Minibinder design against an ADP-ribose pyrophosphatase

The target is YjhB, a NUDIX-family ADP-ribose pyrophosphatase from Haloferacales.

Target sequence: MGFRSWYLWRGMLPFTSLFSRLLWPRATAGVLATYEGRLLAIDTGDYLMLPLGALESGETFAEAARREASEETGVDVELRDCVDERINVYGGVERLYAASPTRKSPLADPSWEGDPTWVPLEEVTDRRWRFDRPVGRYVDALVGGANDVDVGQRSTPDDGSTTDD

Starting binder sequence: GAFTLEDAAAMLEIIVRTKDLDEKERLLETLKHKLNEYEQNLARDDRDNAEEIGEVRFLHDAAKAQYEALEAERARRRRRR

Predicted starting complex, target first:
């Protein structure tokens, strides 16, 4: 957002609600990336966020999820299954993917968004998450029912045995 | 009273005019935390607040642009040393 845009915004505050509706419903994508008993997150000082953001023009959800993880945390990930799809607080579709780092790498330096960090999985339910996102439930599904998530990925077409339509 | 989006816009105007980079950063940090808290409280009200959350994000993005300009200026000053 440039200087001219926010200057106009100040003069138009009474009408900003209509402007926001016309521009804001955004598809978003993010990751639940785990490594050695920890979850990748961003600590804003006010709450934790997952690496997550809006799709850019022409991106798939998977491309956006990988890009946001790399841009916000410095961690390159490989994605597994989509573990949640919902309507986000902006009114657009949001997808979250289970993920793992493709290699060990240092976390990026703090940015405007916050400080990238690896949160121990046992602490996730005790932390404040942006939009009160139910990250603890996602983590429970990944860890306590890891076979269910992994089984979905391992159940590629049934051993390929036969036919079908 | 309670912090409003007009207050946020006014802070952003002050930030734009602030020349001392440490003071500018402190003001940006304050504004960021106030916008984060505002947004989080809207989400908790269990109302359809998508429009107002979008307004908060617009102001947050404007503050981010000022932070990026601050970091670029710091980088320029380091090179001149």
């Amino acid at each position: 957002m440039g200087f001219r845009s926010w200057y106009l915004w100040r003069g138009m505050l009474p009408f900003t609600s209509l402007f926001s509706r016309l521009l804001w419903p955004r598809a978003t994508a993010g990751v639940l990336a785990t490594y050695e008993g920890r979850l990748l997150a961003i600590d804003t000082g006010d709450y934790l966020m997952l690496p997550l953001g809006a799709l850019e023009s022409g991106e798939t959800f998977a491309e956006a999820a990988r890009r946001e993880a790399s841009e916000e945390t410095g961690v390159d990930v490989e994605l597994r299954d989509c573990v949640d799809e919902r309507i986000n607080v902006y009114g657009g579709v949001e997808r979250l993917y289970a993920a793992s780092p493709t290699r060990k790498s240092p976390l990026a330096d703090p940015s405007w968004e916050g400080d990238p960090t690896w949160v121990p999985l046992e602490e996730v339910t005790d932390r404040r998450w942006r939009f009160d996102r139910p990250v603890g439930r996602y983590v429970d599904a990944l860890v306590g029912g890891a076979n269910d998530v992994d089984v979905g990925q391992r159940s590629t077409p049934d051993d390929g045995s036969t036919t079908d339509d | 009273g309670a912090f409003t989006l007009e207050d946020a816009a006014a802070m952003l105007e002050i930030i734009v005019r602030t020349k001392d980079l440490d003071e500018k950063e402190r003001l940006l940090e304050t504004l960021k935390h106030k916008l984060n808290e505002y947004e989080q409280n809207l989400a908790r009200d269990d109302r359809d607040n998508a429009e107002e959350i979008g307004e908060v994000r617009f102001l947050h993005d404007a503050a981010k642009a000022q932070y990026e300009a601050l970091e670029a200026e710091r980088a320029r000053r380091r090179r001149r040393r």

Every structure and every verdict on binding below was computed; none was measured in an experiment.

The first mutant combined K32Y, R44E and K64V, and the predicted change in binding was a large decrease. In the starting design, binder K32 and K64 both lay against target W112, with K32 also hydrogen-bonding to that residue's backbone, while binder R44 formed a salt bridge with target D132. The model could not place the mutant reliably, so its new contacts are unknown. Charge may be part of the reason, since R44E sets an acid where a base had faced D132. The starting design stayed the incumbent.

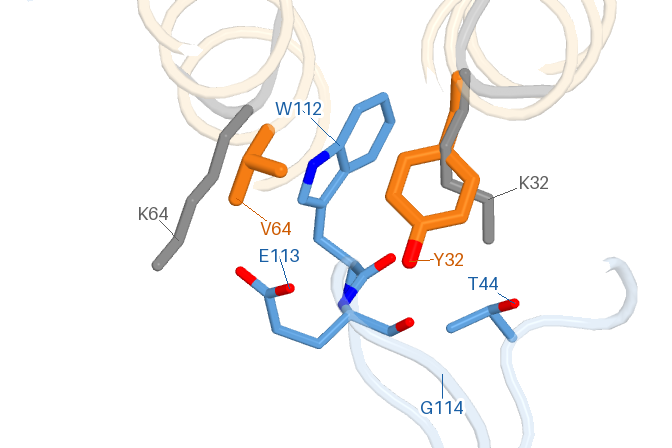
K32Y and K64V laid onto the earlier design's pose, near target T44, W112, E113 and G114 (old side chains gray, new ones orange, target residues blue). Throughout, dashed lines are the polar contacts of just the one model drawn; the text goes by what most predictions agree on, which may be fewer bonds.

In the mutant with L5M, K32M and H33Q, the binder's hold on the target was predicted to be much weaker. Binder L5 had made no steady contact. K32 had held the backbone and ring of target W112, and H33 had hydrogen-bonded to target D46. Again no trustworthy placement emerged. A plausible cause is that methionine, though long enough to lie on W112, lacks the lysine's polar, charged end. The starting design was kept.

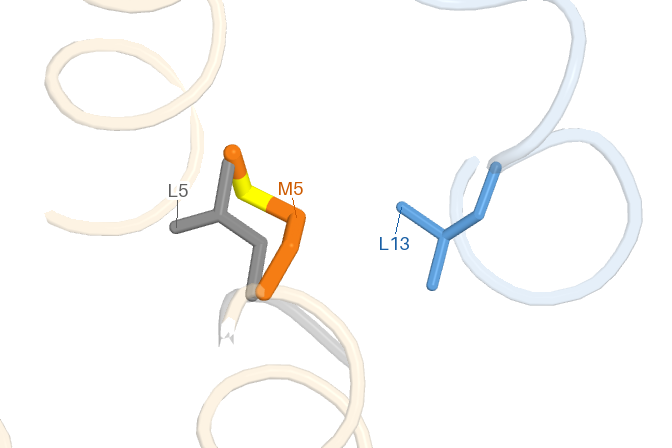
L5M laid onto the earlier design's pose, with target L13.

The mutant carrying R44Y, D61H and K64Y was, by prediction, a regression from the incumbent. Binder Y64 still lay on target W112, and position 61 touched nothing steadily before or after. Y44 gave up the salt bridge with target D132 and instead met R86, E94 and F131, hydrogen-bonding to E94. The pose shifted: binder I53 lost V89 and Y90, and A43 lost F131, while E39 gained a hydrogen bond to Y47, R47 one to the backbone of V89, and A50 a contact with V89. Perhaps the new contacts did not repay the lost charge pair. The starting design remained in place.

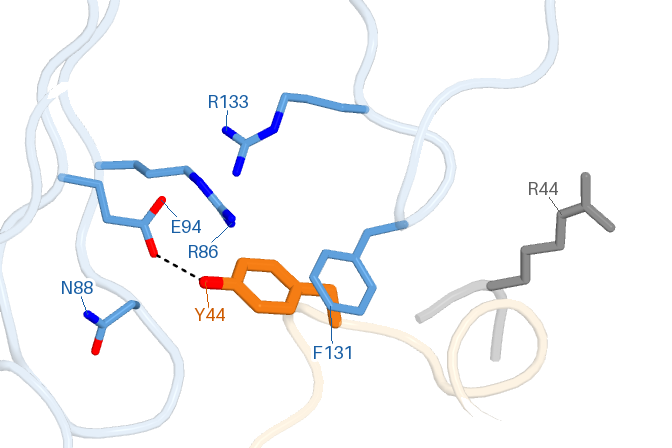
R44Y, with the old binder laid onto the new pose, near target R86, N88, E94, F131 and R133.

The replacements E37M, I53L and E55Q, made together, were expected to strengthen the complex with the target. Binder E37 had formed a salt bridge with target R128; M37 lay against D46 instead. L53 kept the contacts of I53 with V89 and Y90. E55 had rested on S17, whereas Q55 packed on L13 and hydrogen-bonded to its backbone. Binder E39 also gained a hydrogen bond to Y90. Glutamine's uncharged polar group may suit the L13 backbone, but the three replacements were never separated. This mutant became the incumbent.

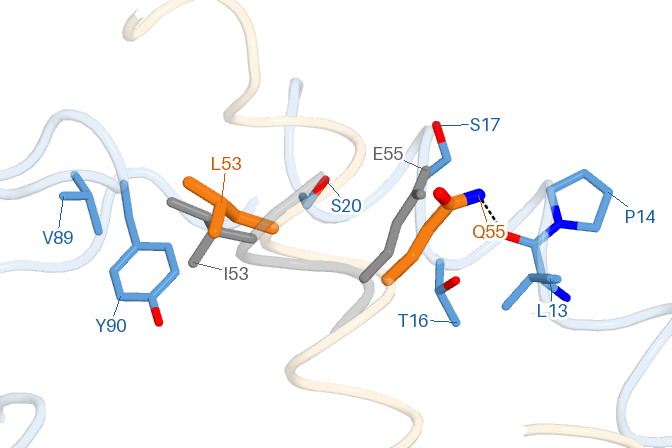
E55Q and I53L near target L13, P14, T16, S17, S20, V89 and Y90.

For R44D, A50K and Q55M, the predicted change in binding was a decrease. Binder D44 now sat close to target D132, where R44 had formed a salt bridge. A50 had made only slight contact with S20 and V89; K50 packed on W24, and its backbone hydrogen-bonded to S20. M55 lost the hydrogen bond to the L13 backbone and lay on W9 and T16. Binder A9, Q40 and L53 picked up contacts with W9, R128 and W24 respectively. Repulsion between the two acids, D44 and D132, is a likely contributor. The incumbent was unchanged.

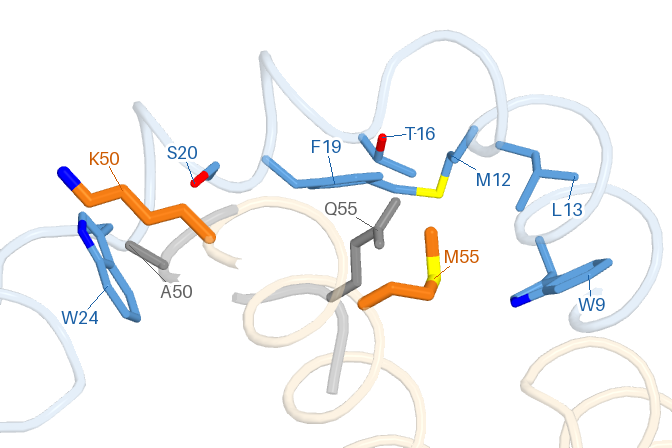
Q55M and A50K near target W9, M12, L13, T16, F19, S20 and W24.

In the mutant with R17V, H33R and L59G, the binder's grip was predicted to be much weaker. Binder R17 and L59 had no steady target contacts in the incumbent, while H33 held target D46 by a hydrogen bond and packing. The mutant had no dependable pose, so it is unknown whether R33 met D46. The old contacts explain little here; the loss of leucine's whole side chain at 59 is one possible factor. The incumbent stood.

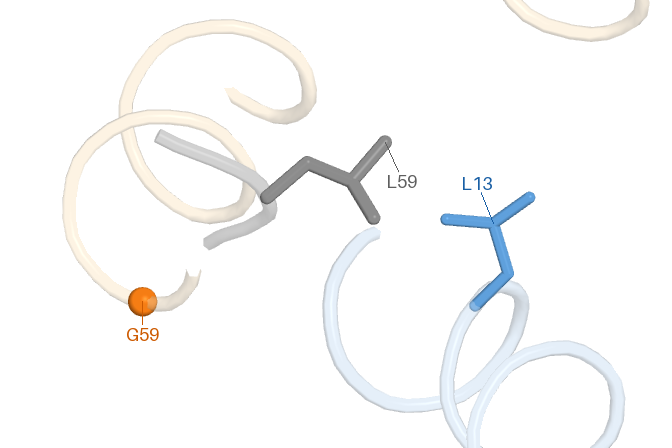
L59G laid onto the earlier design's pose, with target L13.

The mutant carrying E13M, F58Y and H60E was modelled as a regression from the incumbent. Binder E13 had packed on target G2 and W6 and hydrogen-bonded to the backbone of F3; M13 made no steady contact. Position 58 had none before or after. H60 had hydrogen-bonded to W112 and packed on it, but E60 only grazed W112 and R130. Binder K64 did gain a salt bridge with E113. Methionine's lack of a polar group may explain the loss at 13. The incumbent was retained.

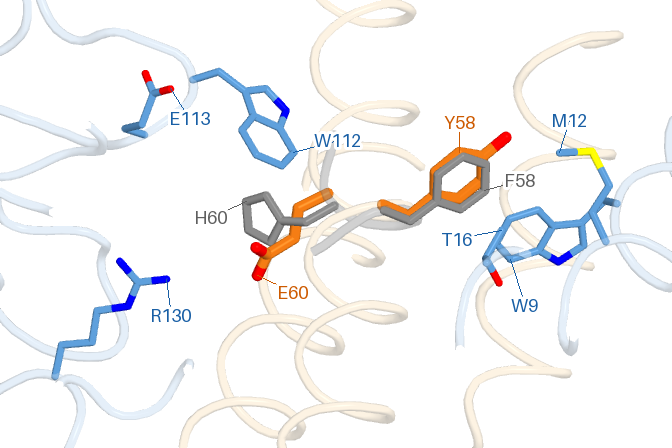
F58Y and H60E near target W9, M12, T16, W112, E113 and R130.

The replacements L28W, R44F and L53Y were expected to weaken the complex greatly. Binder W28 still packed on target W112, and Y53 kept V89 and Y90 while adding F131. F44, however, lost the salt bridge with D132 and found no steady partner. The pose moved, costing the hydrogen bonds from binder E39 to Y90 and from H60 to W112, though K32 gained one to the backbone of T44. The added bulk at 28 and 53 may have forced the shift. The incumbent carried on.

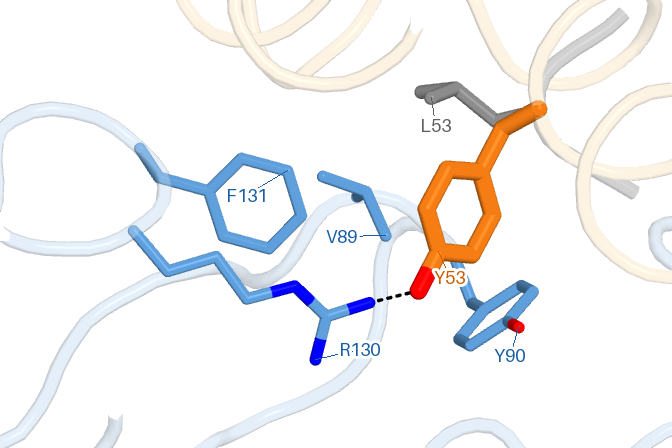
L53Y near target V89, Y90, R130 and F131.

For L12R, R17M and A43K, the predicted change in binding was a large decrease. Binder L12 and R17 had no steady contacts to lose, but A43 packed on target V89 and F131. The mutant could not be positioned with any certainty. A long, charged lysine may fit poorly where a small alanine had lain against two nonpolar residues. The incumbent kept its place.

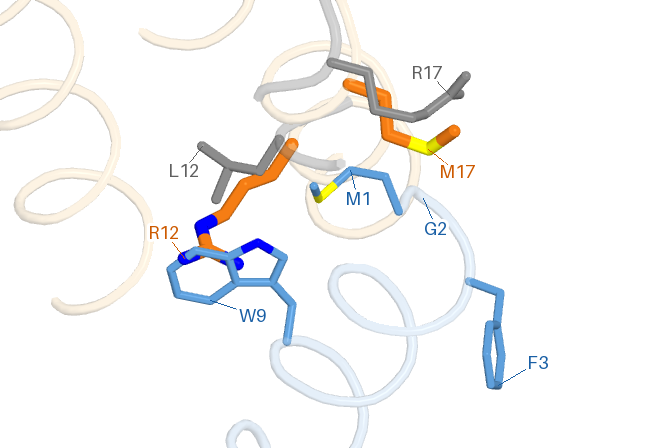
R17M and L12R laid onto the earlier design's pose, near target M1, G2, F3 and W9.

In the mutant with L12Y, R17Q and H33Q, the binder's hold was predicted to be much weaker. Binder positions 12 and 17 stayed without steady contacts. H33 had hydrogen-bonded to target D46 and packed on it, whereas Q33 hardly reached it. Binder N36 lost its own hydrogen bond and packing with D46 as well. Losing these polar contacts to an acidic residue probably contributed. The incumbent did not change.

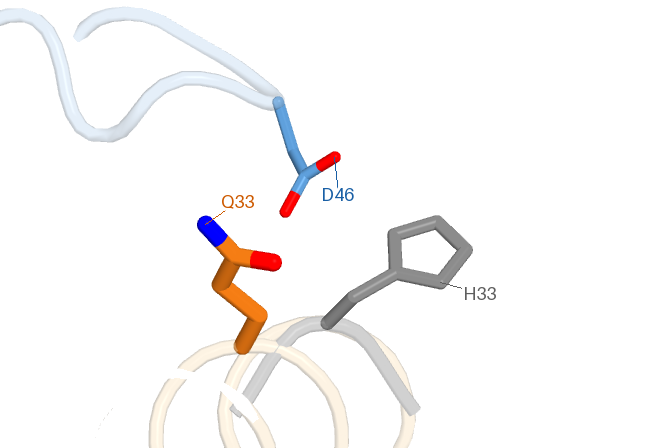
H33Q with target D46.

The mutant carrying E6D, D46P and H60M was, by prediction, an improvement on the incumbent. Binder E6 had lacked a steady contact; D6 formed a salt bridge with target R10. In the binder's loop, D46 had touched nothing steadily, while P46 packed on target V89. M60 lost the contacts of H60 with W112, but binder K32 added a hydrogen bond to the backbone of E113, and K64 a salt bridge with E113. L53 let go of V89, and R57 no longer sat near the like-charged R130. The opposite charges of D6 and R10 offer one sensible reason, though the replacements were not tested apart. This mutant became the incumbent.

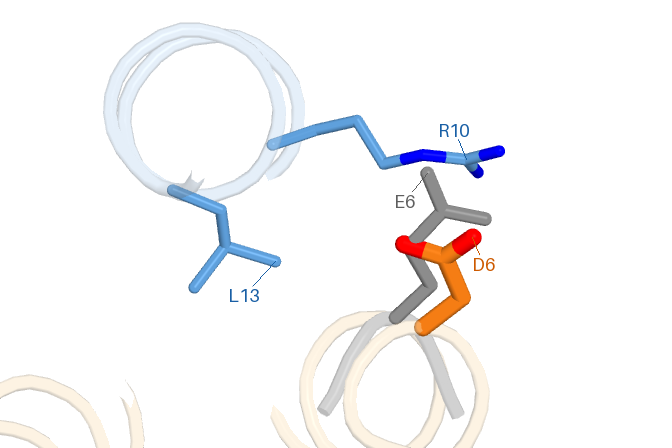
E6D near target R10 and L13.

The replacements H33Y, E39M and K64R were expected to weaken the complex greatly. Binder E39 had hydrogen-bonded to target Y90, bridged to R130 and packed on F131; H33 had held D46; K64 had met W112 and E113. None of the new side chains could be placed securely. M39 has no charge to offer R130, which may matter, whereas K64R at least preserved the positive charge. The incumbent stayed.

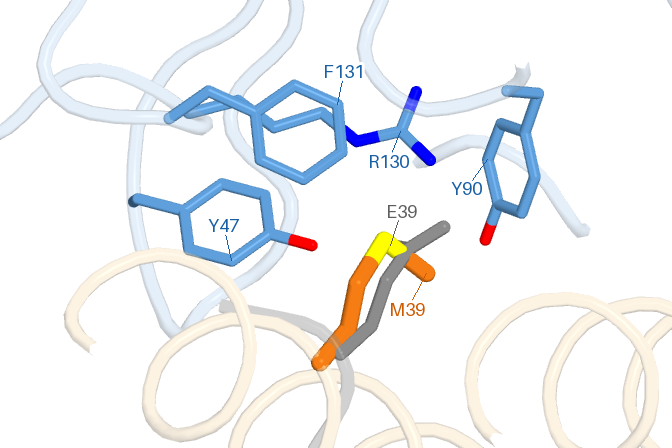
E39M laid onto the earlier design's pose, near target Y47, Y90, R130 and F131.

For K32A, E39D and A43P, the predicted change in binding was a large decrease. Binder K32 had packed on target W112 and hydrogen-bonded to the backbones of W112 and E113, E39 had engaged Y90, R130 and F131, and A43 had lain on V89 and F131. The mutant's pose was too uncertain to read. D39 keeps the negative charge but is shorter, so it may reach its partners less well. The incumbent was kept.

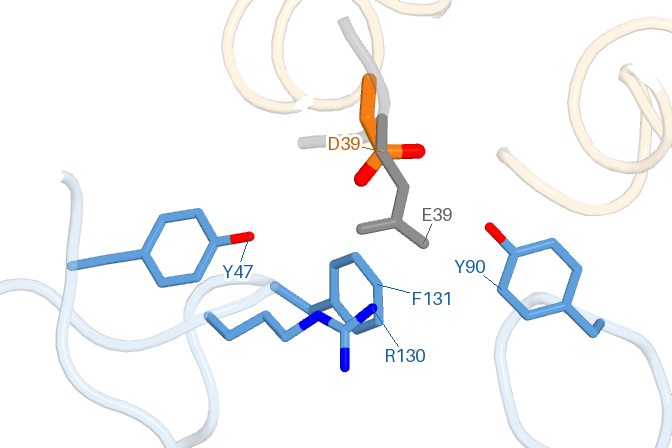
E39D laid onto the earlier design's pose, near target Y47, Y90, R130 and F131.

In the mutant with D6Y, E13R and A63V, the binder's hold was predicted to be much weaker. Binder D6 had bridged to target R10, E13 had packed on W6, and A63 on W112. No clear arrangement replaced them. Tyrosine at 6 cannot supply the negative charge that faced R10, a possible cause. The incumbent held.

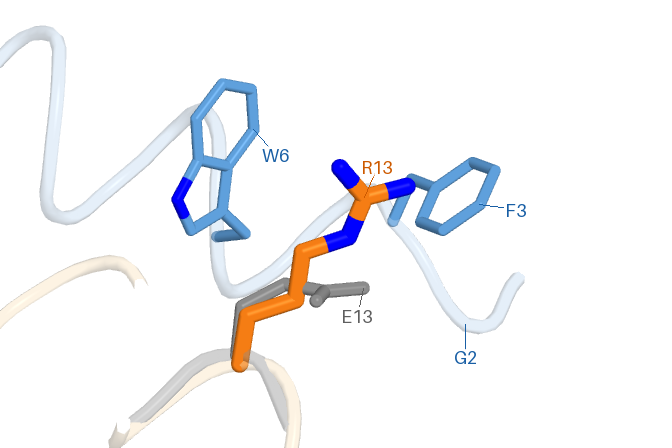
E13R laid onto the earlier design's pose, near target G2, F3 and W6.

The mutant carrying N36L, E39I and Q40G was computed to be a large regression from the incumbent. Binder N36 had hydrogen-bonded to target D46 and Y47, E39 had engaged Y90, R130 and F131, and Q40 had packed on Y47 and R130 while hydrogen-bonding to the backbones of W129 and F131. The new contacts could not be resolved. Removing three polar side chains probably left polar target groups unsatisfied. The incumbent remained.

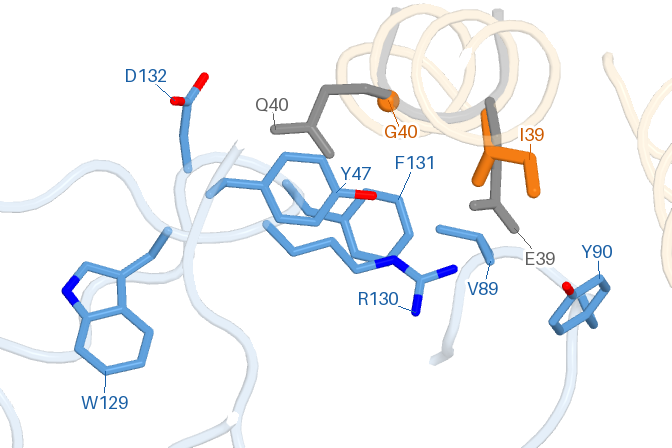
E39I and Q40G near target Y47, V89, Y90, W129, R130, F131 and D132.

The replacements D6E, L28K and K64L were expected to weaken the complex greatly. Binder D6 had bridged to target R10, L28 had packed on W112, and K64 had packed on W112 and bridged to E113. The model gave no reliable view of the new side chains. Leucine at 64 could still cover W112 but has no charge for E113, which may have counted against it. The incumbent was not displaced.

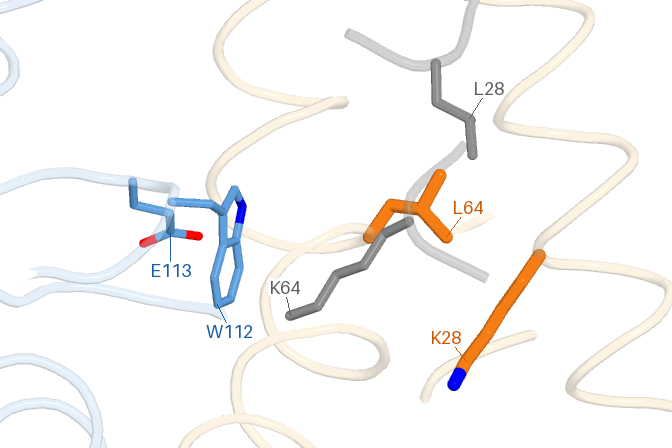
K64L and L28K near target W112 and E113.

The overall best was therefore the mutant that joined E37M, I53L and E55Q with E6D, D46P and H60M. It was predicted to bind far better than the starting design, with a confidently modelled interface.

Best binder sequence: GAFTLDDAAAMLEIIVRTKDLDEKERLLETLKHKLNMYEQNLARDPRDNAEELGQVRFLMDAAKAQYEALEAERARRRRRR

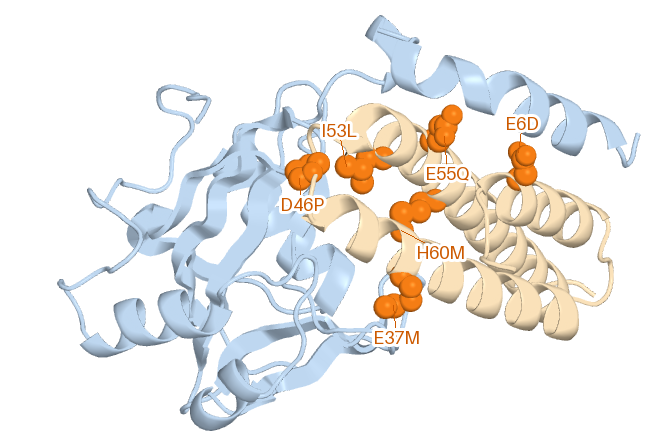
The whole final complex, with the target pale blue, the binder pale orange, and the side chains that differ from the start as orange spheres.

Taken together, the predictions favor a binder that covers target W112 with L28, A63 and Y67, and with K32 and K64, whose charged ends also serve the nearby backbone and E113. Around target D46 and Y47 they favor polar side chains, H33 and N36. E39 and Q40 answer Y90, R130 and the backbones of W129 and F131; an acid of glutamate's length looks best at 39, since D, M and I all appeared in losing mutants. Small or compact residues, A43 and P46, suit V89. At the other end, D6 pairs with R10, E13 rests on W6, and Q55 holds the L13 backbone. What to avoid, on this evidence, is stripping the charge from K32 or K64, putting an acid at 44 near D132, or placing a long charged chain at 43. Position 60 seems more tolerant, as M60 came with a gain, though E60 came with a loss. All of these lessons stay tentative, because every replacement was tested alongside others.